# Side-chain changes in a minibinder against a nuclear transport factor 2 family protein

The target is a nuclear transport factor 2 family protein from Agaricales.

Target sequence: MTDKVKIVRDYHDLLNAGQIAQANAHLAHNLTANFSVGGPQLNKEEVGNVQQGVQNALNTTTLITEAKEVDGKVVVVGKSLLKLKVEEVPFKAVYEFNGNQIGAVKFETDPSFQVKAFSI

Starting binder sequence: SERIELIRKAIKVIRRLIRELEAQIARIEGSIPSEQERIKLILFKHLHRESRALLNLEEEAAN

This is the structural model for those sequences.
Amino acid sequence: MTDKVKIVRDYHDLLNAGQIAQANAHLAHNLTANFSVGGPQLNKEEVGNVQQGVQNALNTTTLITEAKEVDGKVVVVGKSLLKLKVEEVPFKAVYEFNGNQIGAVKFETDPSFQVKAFSI
Amino acid sequence: SERIELIRKAIKVIRRLIRELEAQIARIEGSIPSEQERIKLILFKHLHRESRALLNLEEEAAN
Repeated sequence: MTDKVKIVRDYHDLLNAGQIAQANAHLAHNLTANFSVGGPQLNKEEVGNVQQGVQNALNTTTLITEAKEVDGKVVVVGKSLLKLKVEEVPFKAVYEFNGNQIGAVKFETDPSFQVKAFSI
Repeated sequence: SERIELIRKAIKVIRRLIRELEAQIARIEGSIPSEQERIKLILFKHLHRESRALLNLEEEAAN
């Protein structure tokens, strides 16, 4: 039995530890990351490039406040910490799966929750 | 350095996202938007502002 919540938590734990390559092993090869319908979309390589750049420049940390599996997806509520500013920014996201890997990430459409989308 | 090169890779992606947002904003502003398009415009302008702020931070870190 696959614990999808654990996969999402492990992904973010690895990102927080600066282990970007290991974190991205949880992402499907055809990953899409979207901010809204019709908005910019990132593929797996682009997510990795942004995550590595953000980690090296800003040292941000993602804290998951709540994670719950709903209909085979994982719904996350969390906070992005900007360590340069000691600031917490709330976010919400839905993780969709392709088998045991994250196949899509869809962010809450409310602009106030999308400020730190790149920390995923 | 290797660190700087990783930051520059992120800058490249962020610049593409900004160009795409600018194109979408221009398309909507060049029309008489529906209610759904007005909501998208608000979101795209917010994302554009945040992407430019991130780009500035990344460029500062690369220099």

All structures and binding outcomes described here are computational estimates, and none has been measured.

## 1. Leu47Ser

Introducing Leu47Ser into the binder's second helix should make binding weaker. Neither the starting design nor the mutant can be placed reliably on the target, so no contact explains the difference. Serine is smaller, more polar and less suited to a helix than leucine, and any of these properties could matter. The starting design remains the current lead.

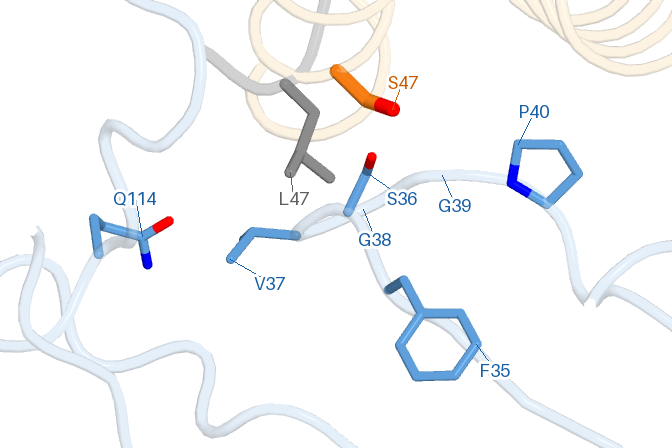
Leu47Ser is shown with the old side chain in gray, the new one in orange, and target residues Phe35 to Pro40 and Gln114 in blue. Only one of the repeated predictions is pictured each time, with dashes for its possible hydrogen bonds; some don't hold up in repeat predictions, and the text doesn't count them.

## 2. Leu47Ile

The Leu47Ile mutant shows poorer predicted binding than the current lead and is set aside. Its placement is again uncertain. Isoleucine keeps the size and hydrophobicity of leucine but branches closer to the backbone. Taken with the serine result, this suggests that position 47 benefits from leucine's particular shape or its preference for helices.

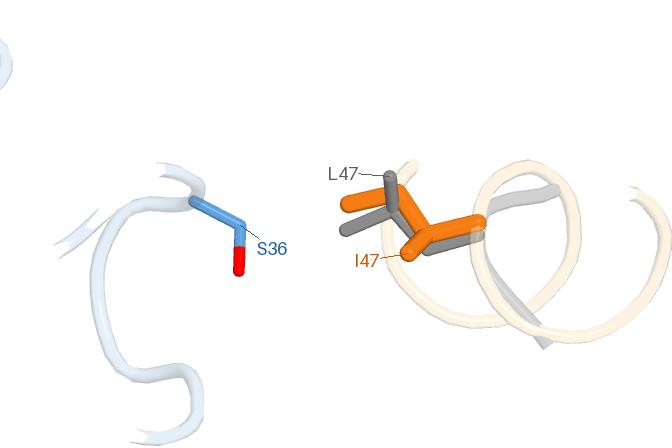
Leu47Ile appears beside target Ser36, with the old binder laid onto the new pose.

## 3. Arg3Lys

Versus the current lead, Arg3Lys, near the beginning of the first helix, is predicted to bind worse. The positive charge is conserved, so the loss may reflect arginine's longer reach or greater capacity for hydrogen bonding. Without a dependable model of either complex, this remains conjecture. Arg3 is retained.

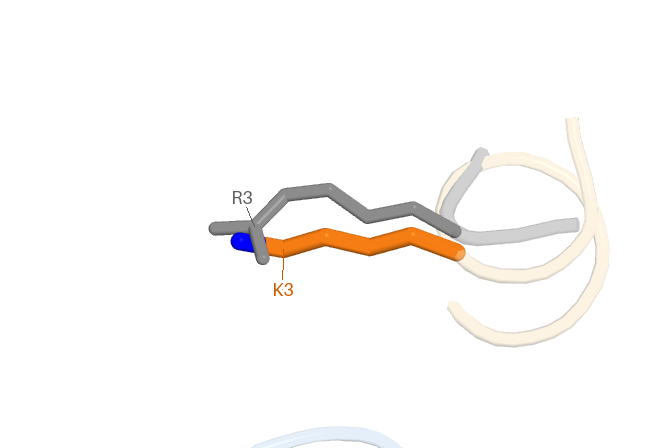
Arg3Lys is shown with the old binder laid onto the new pose and no target residue near enough to draw.

## 4. Leu6Ser, Val13Ile and Phe44Asn

Combining Leu6Ser and Val13Ile in the first helix with Phe44Asn in the second yields a binder expected to grip the target less firmly than the current lead. There is still no trustworthy binding geometry. Two large hydrophobic side chains become smaller and polar, which could remove useful packing surface, but the individual effects cannot be separated. None of the changes is kept.

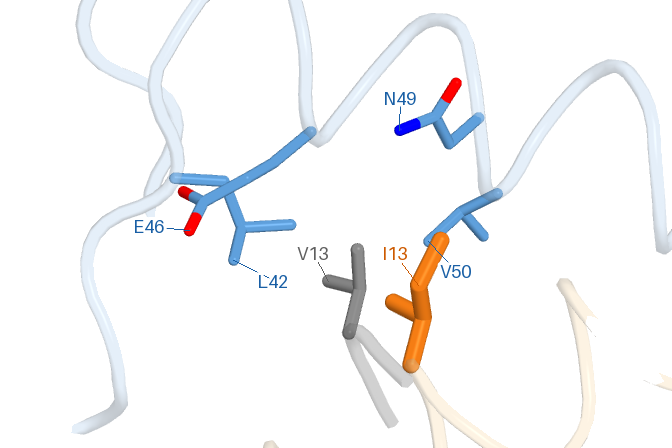
Val13Ile is shown with target Leu42, Glu46, Asn49 and Val50.

## 5. Leu43Glu

One would expect Leu43Glu, in the second helix, to make the binder hold the target more tightly than the current lead does. A well-defined complex now emerges, in which binder Glu43 forms a hydrogen bond with target Thr109 and rests against Thr109 and Pro111. Leucine's side chain cannot make such a bond, so a polar residue plausibly suits this target loop better. The mutant becomes the current lead.

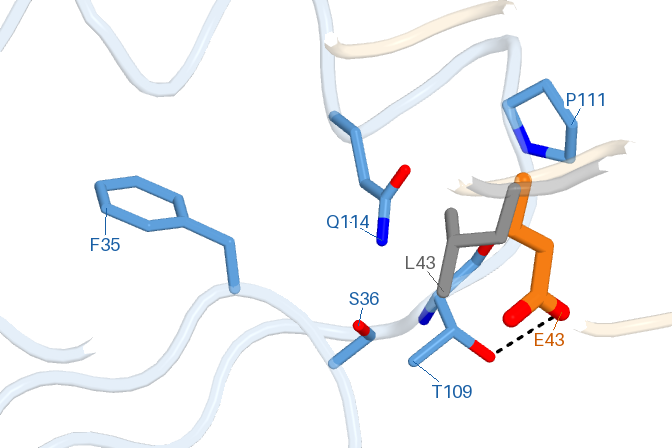
Leu43Glu is shown among target Phe35, Ser36, Thr109, Pro111 and Gln114.

## 6. Glu20His, Gln24Arg and Phe44Asn

With Glu20His, Gln24Arg and Phe44Asn together, computed affinity falls far below that of the current lead. In the lead's first helix, Glu20 only grazes target Pro40 and Gln41, and Gln24 only grazes Gly38, whereas Phe44 on the second helix lies against target Gly39. The mutant has no reliable placement and is discarded. Glycine leaves the backbone accessible to a flat ring, which makes the loss of Phe44 a reasonable suspect, although that change is not isolated.

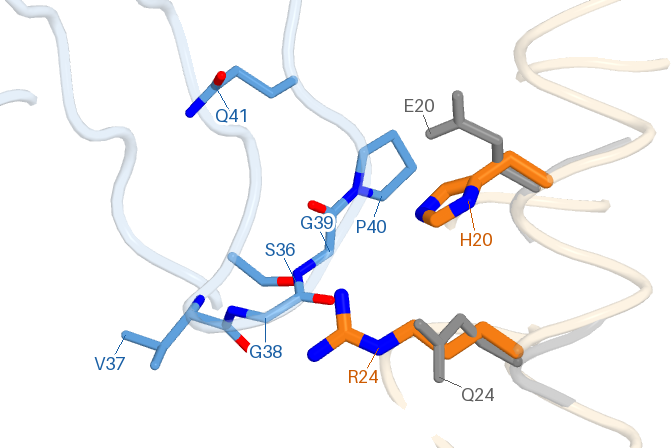
Glu20His and Gln24Arg appear with target residues Ser36 to Gln41, the mutant being laid onto the earlier design's pose.

## 7. Leu21Lys

Adding Leu21Lys to the first helix should weaken binding greatly. Binder Leu21 sits against target Pro40 in the current lead, and with lysine there the complex is no longer modelled with confidence. The proline ring offers a nonpolar surface and nothing to compensate a charge, which probably makes lysine a poor partner. Leu21 stays.

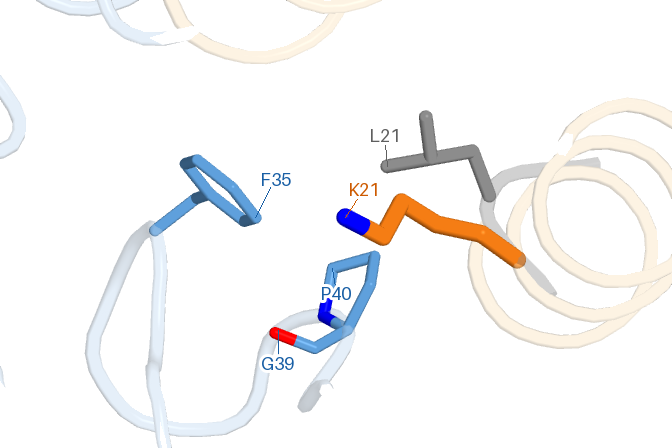
Leu21Lys, laid onto the earlier design's pose, is shown with target Phe35, Gly39 and Pro40.

## 8. Leu17Ile, Glu35Arg and Glu50Leu

The mutant carrying Leu17Ile, Glu35Arg and Glu50Leu shows better predicted binding and becomes the current lead. In the first helix, Ile17 covers target Pro40 and Leu42, as leucine does. In the second, position 35 has no persistent target contact before or after, while Leu50 settles against target Val115, which glutamate scarcely reaches.

Elsewhere, binder Val13 gains contact with target Leu42, binder Lys40 forms a hydrogen bond to target Ser36, and binder Glu58 meets target Val54. The gain may come from a closer overall fit, and no single change can be credited.

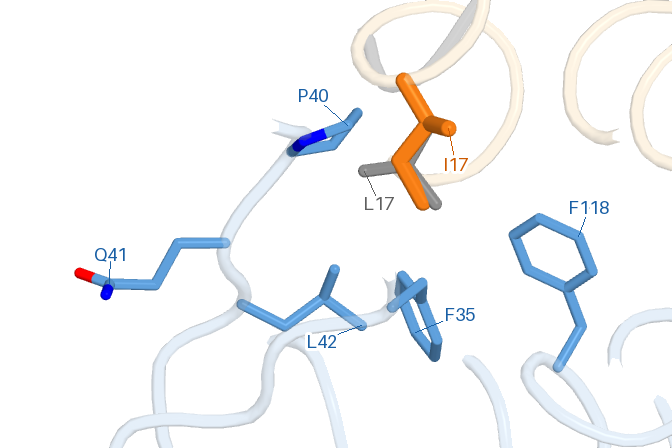
Leu17Ile is shown with target Phe35, Pro40, Gln41, Leu42 and Phe118.

## 9. Leu6Tyr

Compared with the current lead, Leu6Tyr in the first helix is modelled as binding worse. Both side chains lie against Gln52 on a target helix, so the contacts do not explain the decline. The bulkier, more rigid ring may be harder to accommodate. Leu6 is retained.

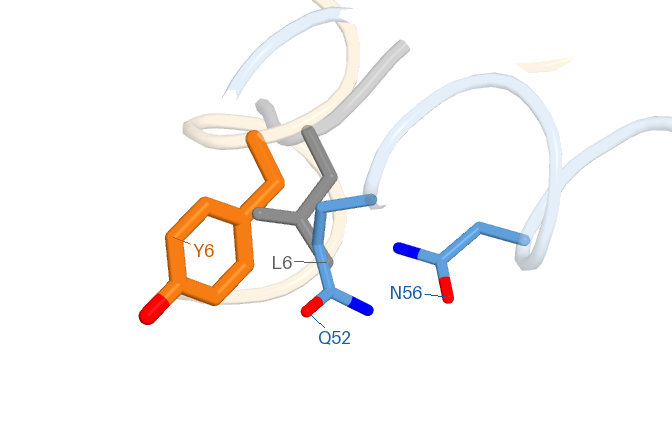
Leu6Tyr appears beside target Gln52 and Asn56.

## 10. Glu58Leu

Glu58Leu, near the end of the second helix, yields a binder predicted to grip the target far more firmly than the current lead. Both residues contact target Val54, but glutamate brings a charge to this hydrophobic side chain, whereas leucine offers a matching nonpolar surface. Avoiding the cost of stripping water from a carboxylate probably contributes to the gain. Binder Ile14 also comes into contact with Val50 on the same target helix. This mutant becomes the current lead.

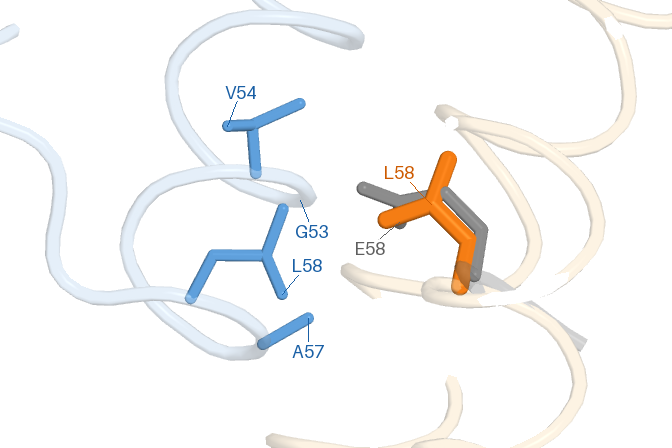
Glu58Leu is shown with target Gly53, Val54, Ala57 and Leu58.

## 11. Leu50Glu

One would expect Leu50Glu, which restores the starting residue, to bind about as tightly as the current lead. Binder Leu50 now rests on target Phe118, whereas glutamate lies against target Lys116 and forms a salt bridge with it. Binder Ile14, Ile17 and Ser51 pick up contact with Phe118, and binder Phe44 loses target Gly38.

These exchanges appear to balance, so leucine at position 50 seems dispensable in this background. With no advantage to reverting, the lead keeps Leu50.

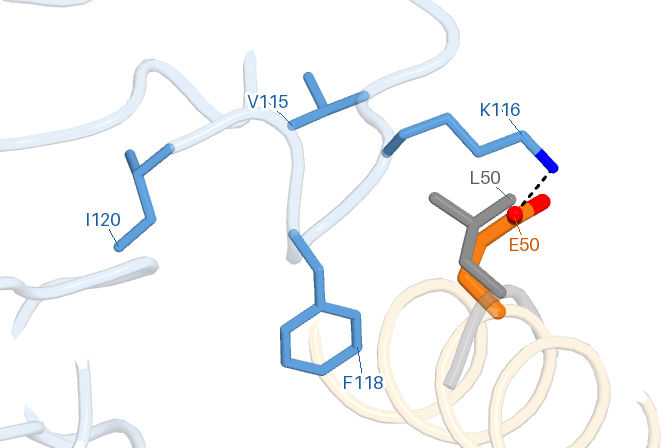
Leu50Glu is shown with target Val115, Lys116, Phe118 and Ile120.

## 12. Arg49Ala

The computed affinity of the Arg49Ala mutant is on par with that of the current lead. Neither residue at this second-helix position engages the target consistently, which probably explains why a long, charged side chain can be spared. Binder Leu54 shifts from target Val54 to Phe118 without evident effect. The change is not carried forward.

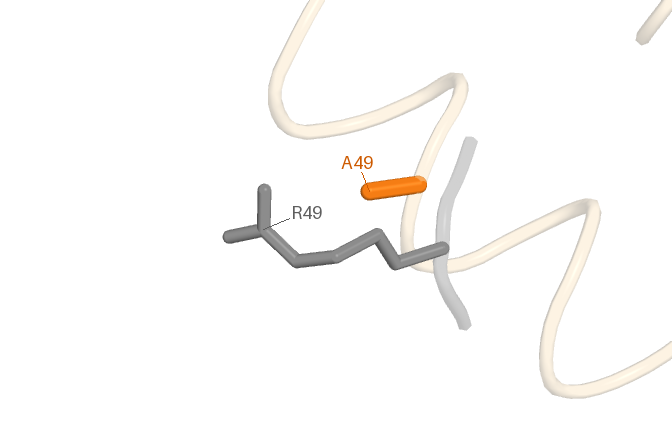
Arg49Ala is shown with no target residue close enough to draw.

## 13. Ile42His

Placing Ile42His in the second helix should leave binding essentially the same. Isoleucine has no lasting contact with the target, and histidine merely brushes target Pro111, while binder Leu54 gains contact with target Phe118. Position 42 seems too peripheral for this substitution to matter, and the current lead is unchanged.

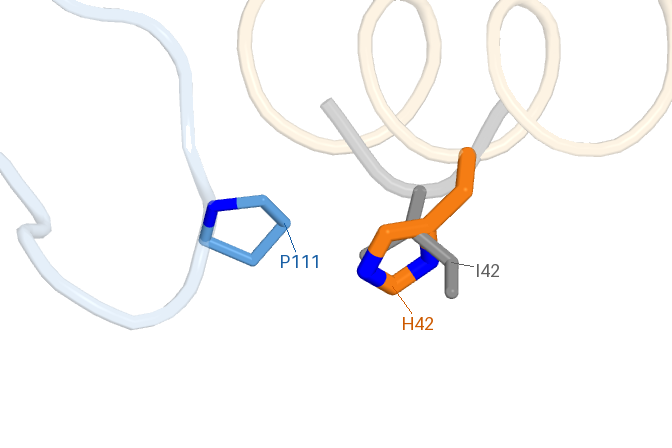
Ile42His appears beside target Pro111.

## 14. Leu57Arg

The Leu57Arg mutant shows about the same predicted binding as the current lead. Either side chain, late in the second helix, lies against target Leu58 and Lys85. Arginine's aliphatic stem may stand in for leucine, and bringing its positive charge near that of Lys85 carries no apparent net penalty. The binder keeps Leu57.

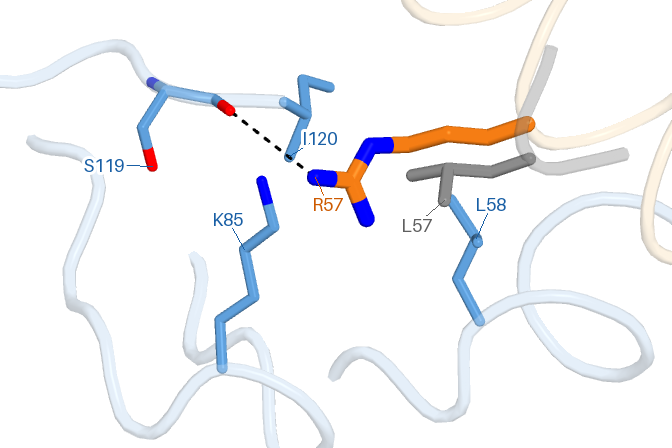
Leu57Arg is shown with target Leu58, Lys85, Ser119 and Ile120.

## 15. Glu43His

Versus the current lead, Glu43His is predicted to bind about equally well. In this lead, binder Glu43 forms its hydrogen bond with target Ser36. Histidine instead bonds to the backbone of target Thr109 and contacts Thr109 and Pro111, while binder Lys40 loses its bond to the backbone of target Val37. The inference is that position 43 benefits from hydrogen bonding without requiring a negative charge. Glu43 is retained.

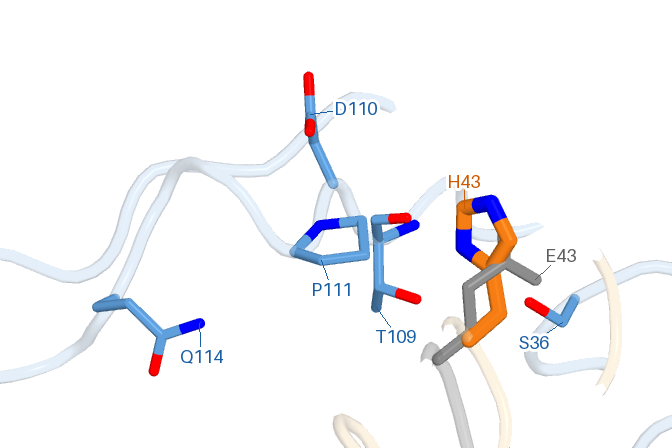
Glu43His is shown among target Ser36, Thr109, Asp110, Pro111 and Gln114.

## 16. Ile17Trp

Ile17Trp yields a binder expected to hold the target about as firmly as the current lead. Tryptophan preserves the contacts with target Pro40 and Leu42 and extends to Phe35 and Gln41. Binder Glu20 also gains target Pro40, and binder Ala53 and Leu57 reach target Phe118. However, binder Val13 loses target Leu42, and binder Phe44 loses target Gly38. The large ring seems to redistribute packing without net benefit, and Ile17 stays.

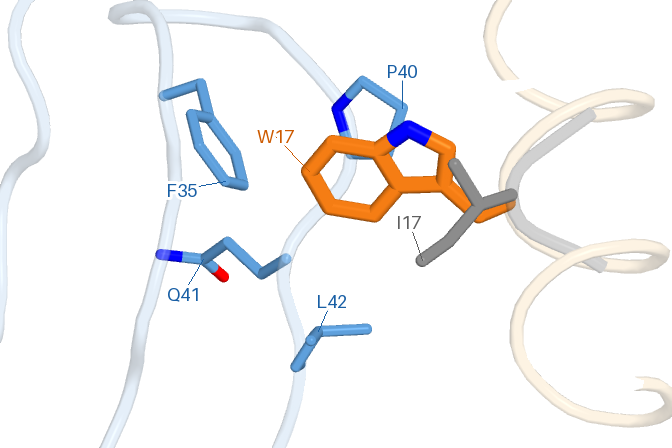
Ile17Trp is shown with target Phe35, Pro40, Gln41 and Leu42.

## 17. Leu21Tyr

One would expect the Leu21Tyr mutant to bind about as tightly as the current lead. Tyrosine, like leucine, rests on target Pro40. Binder Glu20 and Leu54 gain contact with target Pro40 and Phe118, respectively, while binder Glu43 loses its hydrogen bond to target Ser36. Read alongside Leu21Lys, this suggests that the proline accepts either an aliphatic or an aromatic partner at position 21, provided it is uncharged. The change is not adopted.

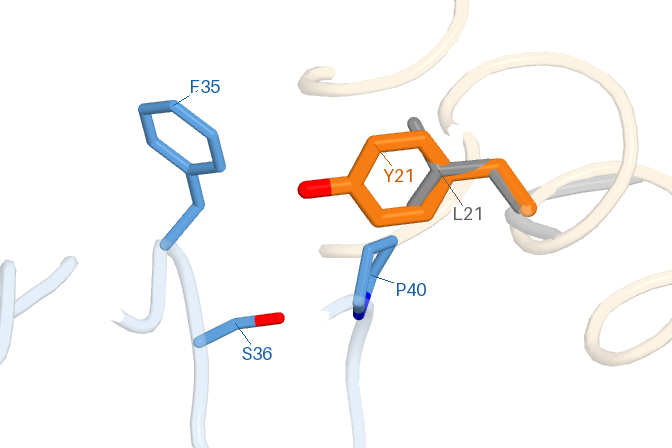
Leu21Tyr appears with target Phe35, Ser36 and Pro40.

## What the target asks of a binder

The best-ranked design is mutant 10, which carries Leu17Ile, Glu35Arg, Leu43Glu, Glu50Leu and Glu58Leu. It has a confidently modelled interface and is predicted to bind far better than the starting design.

Final binder sequence: SERIELIRKAIKVIRRIIRELEAQIARIEGSIPSRQERIKLIEFKHLHRLSRALLNLLEEAAN

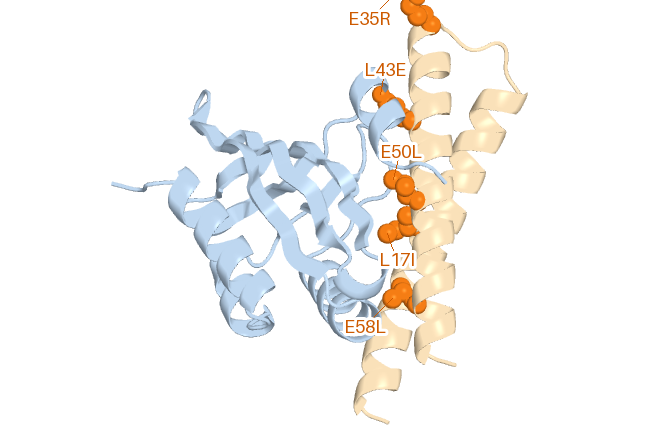
The whole final complex is shown with the target in pale blue, the binder in pale orange and the side chains that differ from the start as orange spheres.

The predictions favor nonpolar side chains against the target's helical surface at Val50, Val54 and Ala57. The binder supplies Ile7, Ala10, Val13, Ile14, Leu54, Leu58 and Ala61, and the clearest evidence is for leucine over glutamate at position 58. Along the target stretch from Phe35 to Leu42, the models favor aliphatic or aromatic residues at binder positions 17 and 21, and leucine at 47 against Phe35. Binder Phe44, over the loop glycines, is probably worth preserving, although it is only ever replaced alongside other changes.

Polar contacts complete the modelled interface. Binder position 43 is best served by a hydrogen-bonding residue, either glutamate or histidine, and position 3 by arginine, which bonds to the backbone of target Asn56. Binder Arg16 forms a salt bridge with target Glu46, and binder Lys40 bonds to target Ser36 and Val37, but neither position is varied. The substitutions tried at binder positions 42, 49, 50 and 57 make little predicted difference on their own.

The predictions argue against lysine at binder positions 3 and 21, glutamate at 58, tyrosine at 6, leucine at 43, and serine or isoleucine at 47. Overall, they favor matching each side chain's chemistry to the surface it faces over simply adding bulk.